# Designing a minibinder for an NlpE-like protein

The target is an NlpE-like protein from Flavobacteriaceae.

Target sequence: MKPTIILLILALFSTQVNFAQTFDAKLISKDSEINLTTTQKRGIEKNGTLYFVEKDLQTISAYKNNKLLWQTNVITICGKPKVGEPKIRYLKYKTEKLFVTIGKHDYAEVDAINGKTSFLGVD

Starting binder sequence: QRPPPSPLERRLARRMLRRARSPSYRAALRRFLAGEAGDDDSSEEVPFFLRVRFADRGLPYPQ

In silico complex, binder last:
């Protein structure tokens, strides 16, 4: 095997290393619902999966067994709200779905299994 | 088991229904307004979104 081919195989292996995700327990709730505007909570853990709102407050990531399963930017998909900041305020897990409030009156749904994001409507 | 929607809940749910874009969400709003909510999981998003609206007004949510 040529030296250059061995280096390429090693590089491919190194790019397949999954990072272990360590999350501050203070940010994780075992409840099915969090308010990101009045608490320091940013994630919900259910059935071994962590649903975590990233620091931008627009992106939800799902992690299981220390691996990223999916990621979605809810604001990019649903559009900027007319009222309020373009940020997630509430997150609720129920029956393999995440219900999301954005800005003041915008509502979205995220499939908890695959991250598919749907705009539901406004108030 | 769930009490009938209050007058404020009905008013807000009707407004939400006028602006709802998702067919399943519209169906959930219609079930809620008809007093049929709470017998399966499909109605959970409506009480949740209403509770957020009540909280924004500083009001306790029924239930």
């Amino acid at each position: 095997m040529k030296p250059t081919i061995i280096l390429l195989i090693l590089a491919l292996f190194s790019t397949q290393v999954n990072f272990a995700q360590t999350f501050d327990a203070k940010l994780i709730s075992k409840d099915s619902e969090i308010n990101l505007t009045t608490t320091q909570k940013r994630g919900i853990e259910k059935n071994g999966t962590l649903y975590f709102v990233e620091k931008d407050l627009q992106t939800i990531s799902a992690y299981k067994n220390n691996k990223l399963l999916w990621q979605t930017n809810v604001i990019t998909i649903c559009g900027k709200p007319k009222v309020g900041e373009p940020k997630i305020r509430y997150l609720k897990y129920k029956t393999e779905k995440l219900f999301v409030t954005i800005g003041k009156h915008d509502y979205a749904e995220v499939d908890a299994i695959n991250g598919k994001t749907s705009f539901l409507g406004v108030d | 088991q769930r009490p009938p929607p209050s007058p404020l809940e009905r008013r807000l749910a009707r407004r939400m229904l006028r602006r709802a874009r998702s067919p399943s969400y519209r169906a959930a709003l219609r079930r809620f307004l008809a007093g049929e909510a709470g017998d399966d999981d499909s109605s959970e998003e409506v009480p949740f979104f209403l509770r957020v609206r009540f909280a924004d007004r500083g009001l306790p949510y029924p239930q």

Every structure and outcome here reflects a computed view of the interface, and none comes from a laboratory measurement.

## Helix 1 and the target's C-terminus

Is there any binding benefit from the binder edit M16->Y? None: it is predicted to be a large liability. In helix 1 of the starting design, our first incumbent, M16 rests against target Y107 and D123. Tyrosine keeps only D123, and binder R53 also loses its contact with target H105. A flexible methionine may fit this spot better than a rigid ring does. M16 stays.

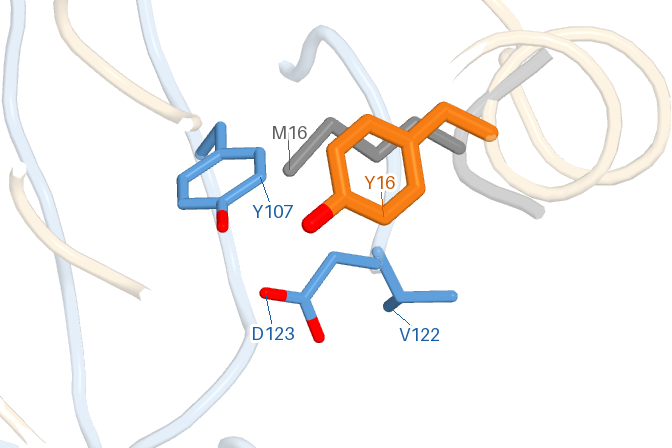
M16->Y near target Y107, V122 and D123, with the old side chain in gray, the new one in orange and target residues in blue. These views use one predicted model apiece and draw its polar contacts as dashes; the text goes by what most predictions agree on, which may be fewer bonds.

## Helix 3 and the target's strands

If the budget covers only variants that improve binding, does E45->L qualify? It doesn't; predicted binding falls steeply. Binder E45, in helix 3, lies against target F99 and close to the like charge of target E109. Leucine removes that charge, but the variant cannot be placed reliably on the target, so there are no new contacts to read. The position may need a polar tip.

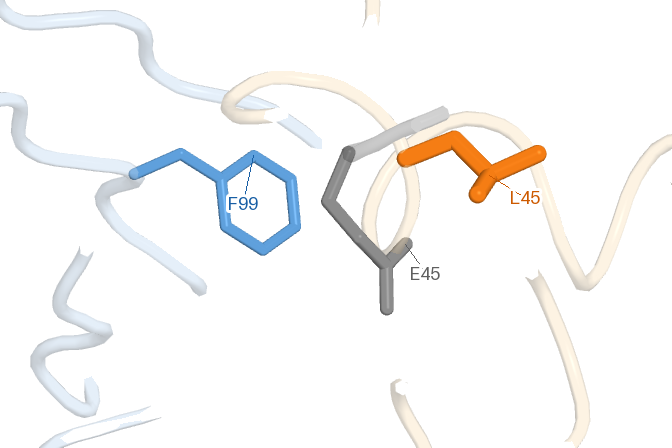
E45->L beside target F99, with the variant overlaid on the earlier design's pose.

What is the verdict on F48->W: tighter, looser or the same? Much looser, by prediction. Binder F48 sits among target E33, Y90, K92, F99 and T101. Tryptophan keeps these neighbors, now meeting E33 through a hydrogen bond, and also reaches target L91. The contacts do not explain the loss, though the larger ring may be awkward to accommodate.

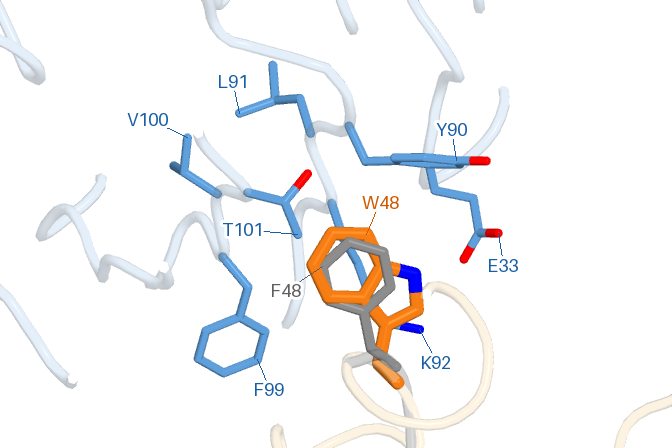
F48->W among target E33, Y90, L91, K92, F99 and T101.

Does binding gain anything from F48->N? No, the edit is a serious predicted liability. Phenylalanine covers the patch around target Y90, F99 and T101, whereas with the small, polar asparagine no dependable binding arrangement emerges. Taken with the tryptophan result, this suggests that the patch suits a nonpolar ring of about phenylalanine's size. The incumbent keeps F48.

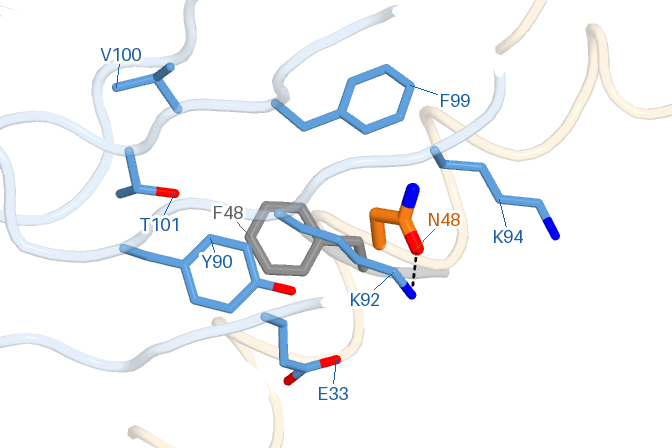
F48->N with target E33, Y90, K92, K94, F99 and T101.

Would V52->F earn a place on a budget reserved for better binders? It wouldn't; modelled binding drops sharply. Binder V52, a helical turn beyond F48, nestles against target Y90 and T101. With phenylalanine there, the binder's placement becomes uncertain. A plausible reading is that compact valine lets the helix lie close to the strands, leaving too little room for a ring.

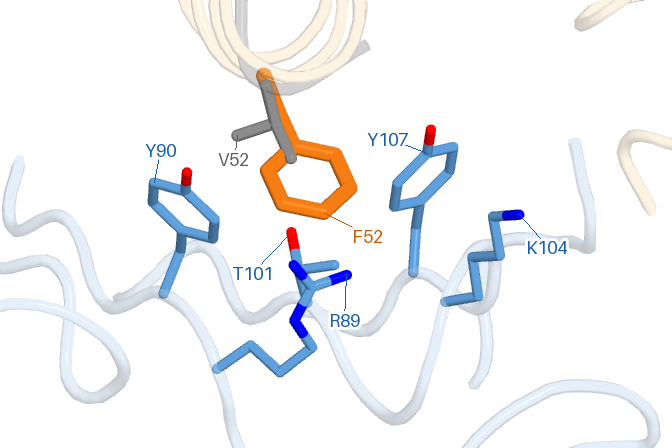
V52->F near target R89, Y90, T101, K104 and Y107.

Is binding tighter, looser or unchanged with F49->L? Far looser, as computed. Binder F49 spans target F99, T101, Y107 and L120, and leucine holds on to Y107 alone. Binder M16 also parts from target Y107, and binder R53 from target H105. Leucine is still hydrophobic, so the missing ingredient is probably the reach and flat face of the ring.

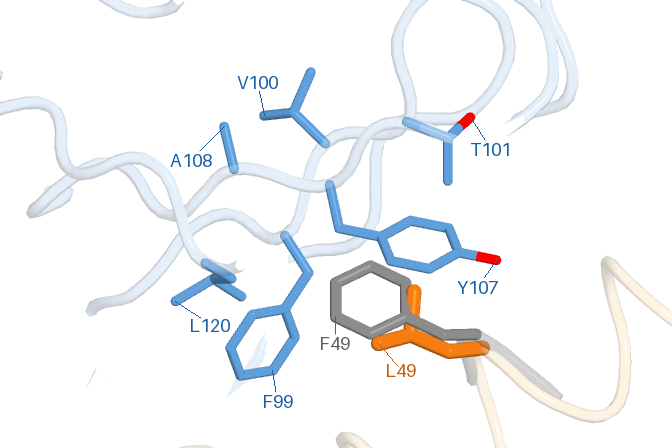
F49->L facing target F99, T101, Y107 and L120.

Is there any benefit from E45->Q? Yes, a predicted benefit. Glutamine preserves the contact that binder E45 makes with target F99, and it forms a hydrogen bond to target E109 where negative charges previously faced each other. An amide is nearly the size of a carboxylate but is neutral and can donate hydrogen bonds, so the edit likely turns repulsion into attraction without disturbing the fit. This variant becomes the incumbent, and Q45 is carried forward.

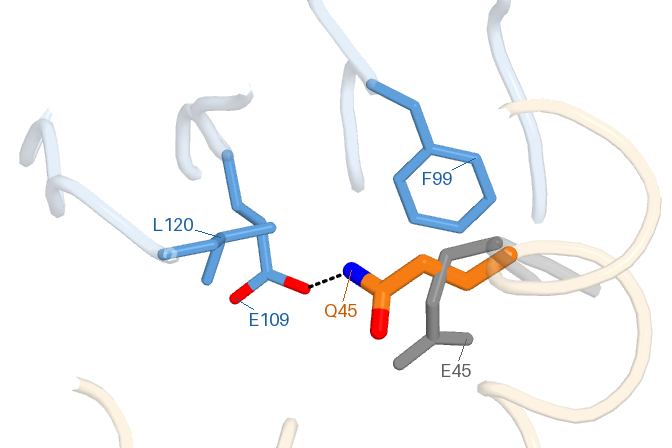
E45->Q beside target F99, E109 and L120.

## Helix 2 and the binder's loops

With funds only for improved binding, does A27->E qualify? It doesn't; predicted binding is about flat. Binder position 27 lies in helix 2, and neither alanine nor glutamate makes a lasting contact with the target. The added charge probably faces solvent, where it has little effect on the interface. The incumbent keeps A27.

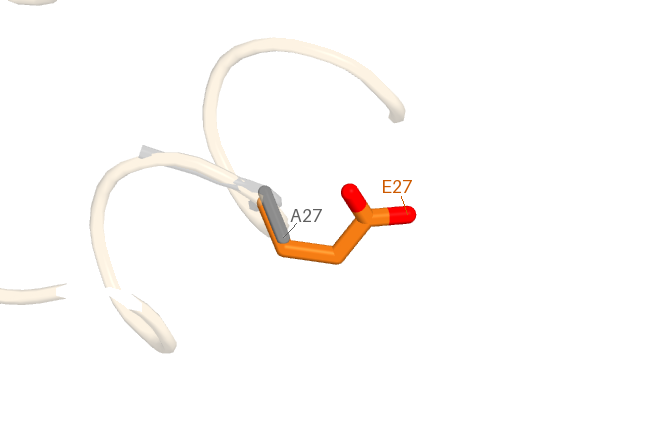
A27->E, with no target residue near enough to draw.

Does R21->E make binding tighter, looser or the same? About the same, in the prediction. Binder R21, in a loop, leans on target F119 and shares a backbone hydrogen bond with target L120. Glutamate does both as well. Reversing the charge seems to matter little because the hydrogen bond uses main-chain atoms that either residue supplies. R21 stays.

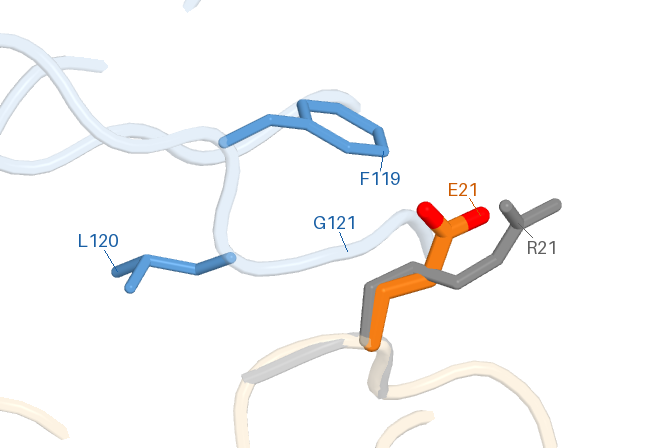
R21->E alongside target F119, L120 and G121.

Does S6->T bring any binding benefit? No benefit and no harm are predicted. Binder S6 is in a loop near the N-terminus and has no stable partner on the target, nor does its replacement. Threonine adds only a methyl group, apparently too far from the interface to matter, and the edit is not kept.

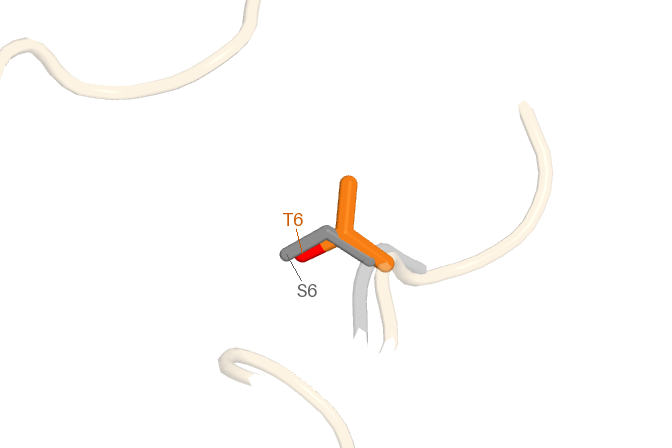
S6->T, with no target residue within drawing range.

## The charged end of helix 3

Is D56->A worth paying for if only stronger binding counts? No; expected binding goes down a long way. Binder D56 forms a salt bridge with target R89, while alanine makes no persistent contact. Elsewhere, binder M16 loses touch with target Y107. The charge pair probably helps fasten this end of helix 3, which a methyl group cannot do.

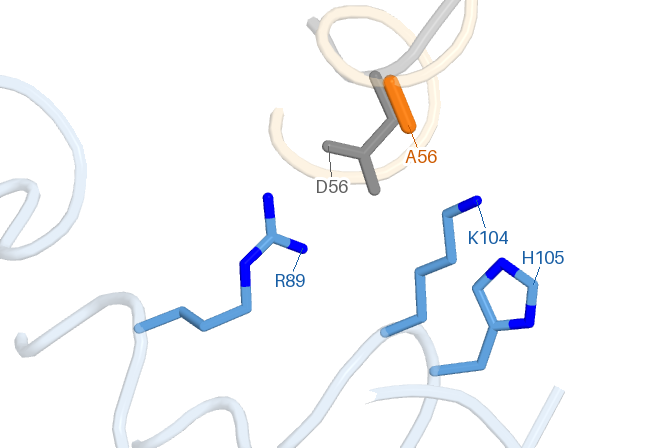
D56->A near target R89, K104 and H105.

Tighter, looser or the same with R53->H? Looser, as modelled. In the incumbent, binder R53 lies against target H105 and D123, with a hydrogen bond to the former and a salt bridge to the latter. Histidine still touches both and hydrogen-bonds to target Y107 and D123, while binder D56 gains a hydrogen bond to target H105. However, the salt bridge goes, and binder F48 and F49 lose contact with target T101. The new hydrogen bonds apparently do not repay those losses.

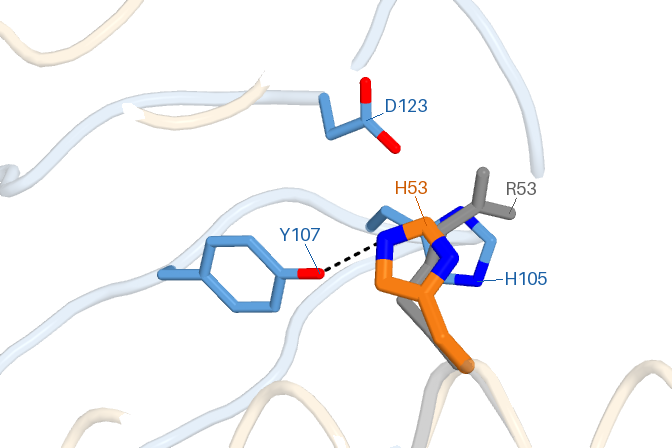
R53->H with target H105, Y107 and D123.

Is anything gained from R53->F? Nothing; it is a predicted liability. Phenylalanine still touches target D123, but it gives up arginine's salt bridge and its hold on target H105. A salt bridge between binder R15 and target D123 also disappears. Both replacements at position 53 point toward a need for a long, positive side chain beside the target's acidic C-terminus. R53 stays.

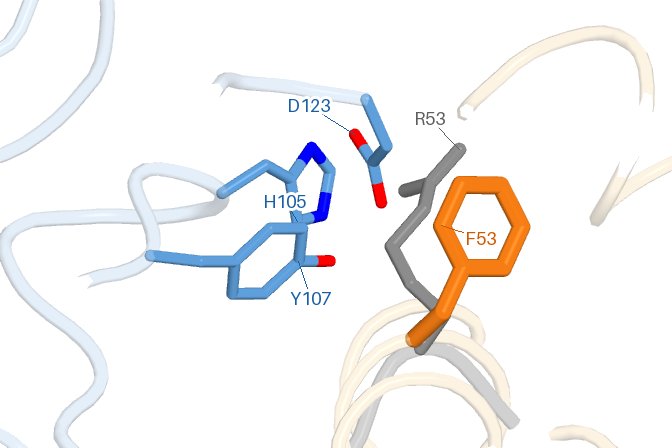
R53->F beside target H105, Y107 and D123.

## The loop beside target L120

Does S22->Y make the cut when only improvements are funded? It doesn't; computed binding goes down. Binder S22 touches target L120 and pairs with it through a backbone hydrogen bond. Tyrosine retains both interactions and adds a contact with target S118, so the contacts leave the decline unexplained. A small residue may simply suit the shape of this loop better.

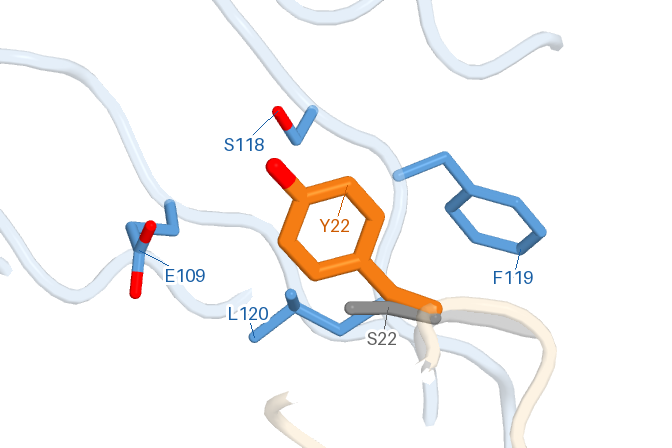
S22->Y near target E109, S118, F119 and L120.

Where does A20->M leave binding: tighter, looser or level? Much looser, according to the prediction. Binder A20 only grazes target L120 and G121, whereas methionine settles against L120. That fuller contact does not account for the loss. One possibility is that the added bulk strains the loop next to its backbone pairing with the target. The incumbent keeps A20.

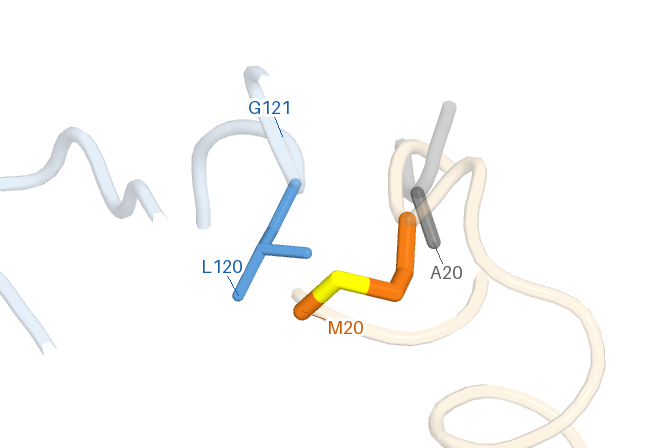
A20->M next to target L120 and G121.

## The middle of helix 3

Does F49->V offer any benefit? None; it is a major predicted liability. Of phenylalanine's target partners F99, T101, Y107 and L120, valine retains only Y107. Binder E44 loses a salt bridge to target K94, binder F48 leaves target E33, and binder M16 leaves target Y107. New contacts from binder R21, E44 and Q45 to target G121, F99 and L120, respectively, do not appear to compensate. Like leucine, valine seems too small to replace the ring.

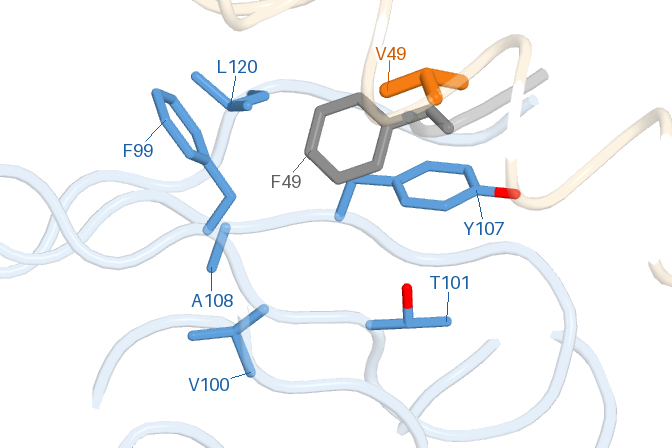
F49->V facing target F99, T101, Y107 and L120.

On a budget limited to better binders, does P47->R qualify? It qualifies; predicted binding goes up. Neither proline nor arginine at binder position 47 engages the target consistently, and the contact gained lies elsewhere, between binder D41 and target K94. The effect is therefore likely indirect. Proline lacks the backbone NH used in helical hydrogen bonding, so replacing it may steady helix 3, although arginine's charge could also contribute. The new incumbent carries Q45 and R47.

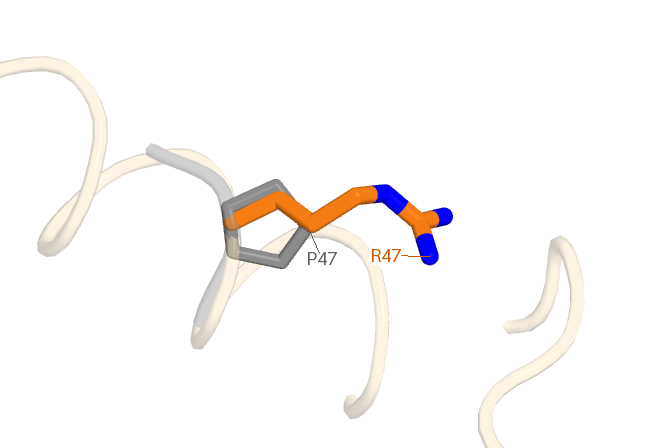
P47->R, with no target residue close enough to appear.

What is the call on Q45->W: tighter, looser or the same? Far looser, as predicted. Like glutamine, tryptophan touches target F99 and hydrogen-bonds to target E109, and it also presses against E109 and target L120. Binder D41 shifts its packing from target K94 to T95, and binder E44 picks up target F99. These contacts give no clear cause, but the bulky ring may unsettle how the helix sits. A hydrogen bond to E109 is evidently not sufficient, and Q45 stays.

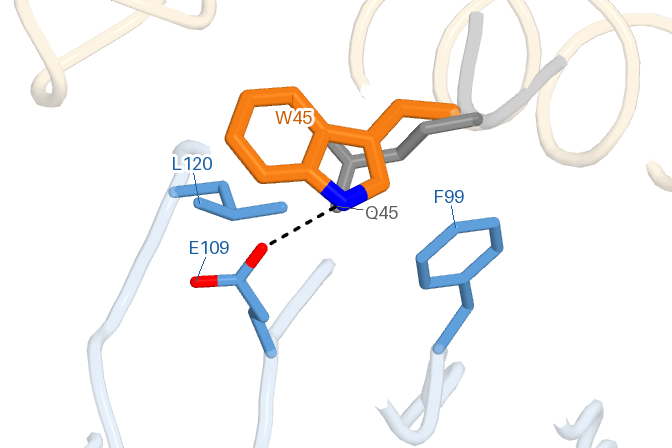
Q45->W with target F99, E109 and L120.

## Helix 1 beside target D123

Is there any binding benefit from M16->H? None; it is modelled as a liability. In this incumbent, binder M16 touches only target D123. Histidine touches target Y107 as well and hydrogen-bonds to D123, while binder D41 gains packing against target T95. Meanwhile, binder F48 loses target T101 and binder R53 loses target H105. As with tyrosine, a ring at position 16 may disturb the seating of helix 3. M16 stays.

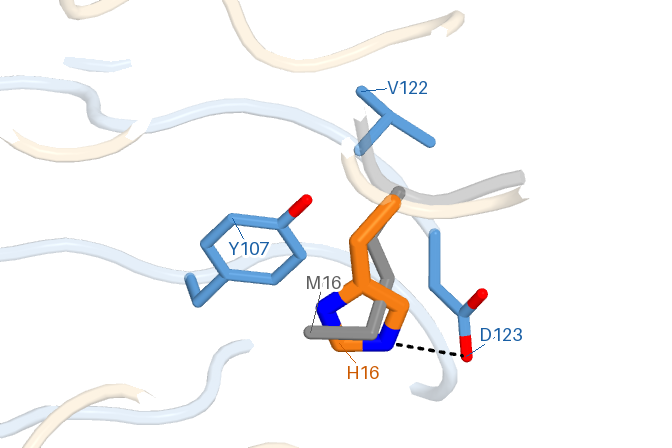
M16->H near target Y107, V122 and D123.

## The whole interface

The best design overall carries E45->Q and P47->R. It is predicted to bind far better than the starting design, and its interface is modelled with confidence.

Final binder sequence: QRPPPSPLERRLARRMLRRARSPSYRAALRRFLAGEAGDDDSSEQVRFFLRVRFADRGLPYPQ

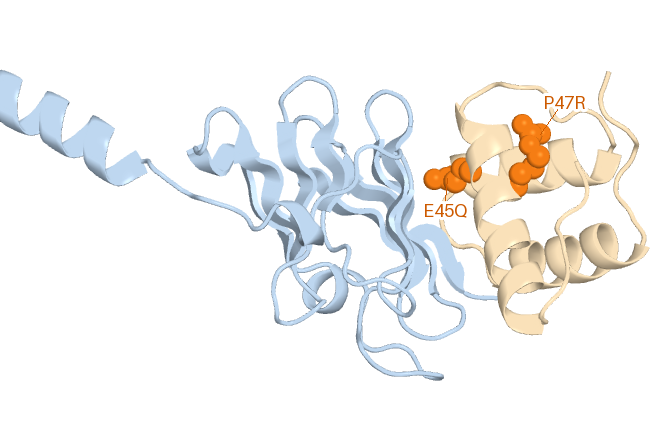
The final complex, with the target in pale blue, the binder in pale orange and the changed side chains, Q45 and R47, as orange spheres.

The predictions favor a binder that lays helix 3 across the target's strands with a closely fitted nonpolar core. That means phenylalanine at binder position 48 against target Y90, K92, F99 and T101, phenylalanine at 49 reaching from target F99 to Y107 and L120, and compact valine at 52.

Around this core, they favor matched polar partners: neutral glutamine at binder position 45 for target E109, arginine at 53 for target D123, and aspartate at 56 for target R89. At binder position 47 they prefer arginine to proline, possibly for the sake of the helix. Outside helix 3, they favor flexible methionine at 16 and small residues at 20 and 22, in the loop whose backbone pairs with target L120. Binder positions 6, 21 and 27 tolerate the edits tried but gain nothing from them.

The predictions argue against shrinking the core phenylalanines, removing the salt bridges at binder positions 53 and 56, placing an acid or leucine at 45, and adding bulk at 16, 20, 22, 45, 48 or 52. On this target, a side chain that touches more residues often comes with weaker predicted binding, so fit and charge appear to be better guides than extra contact.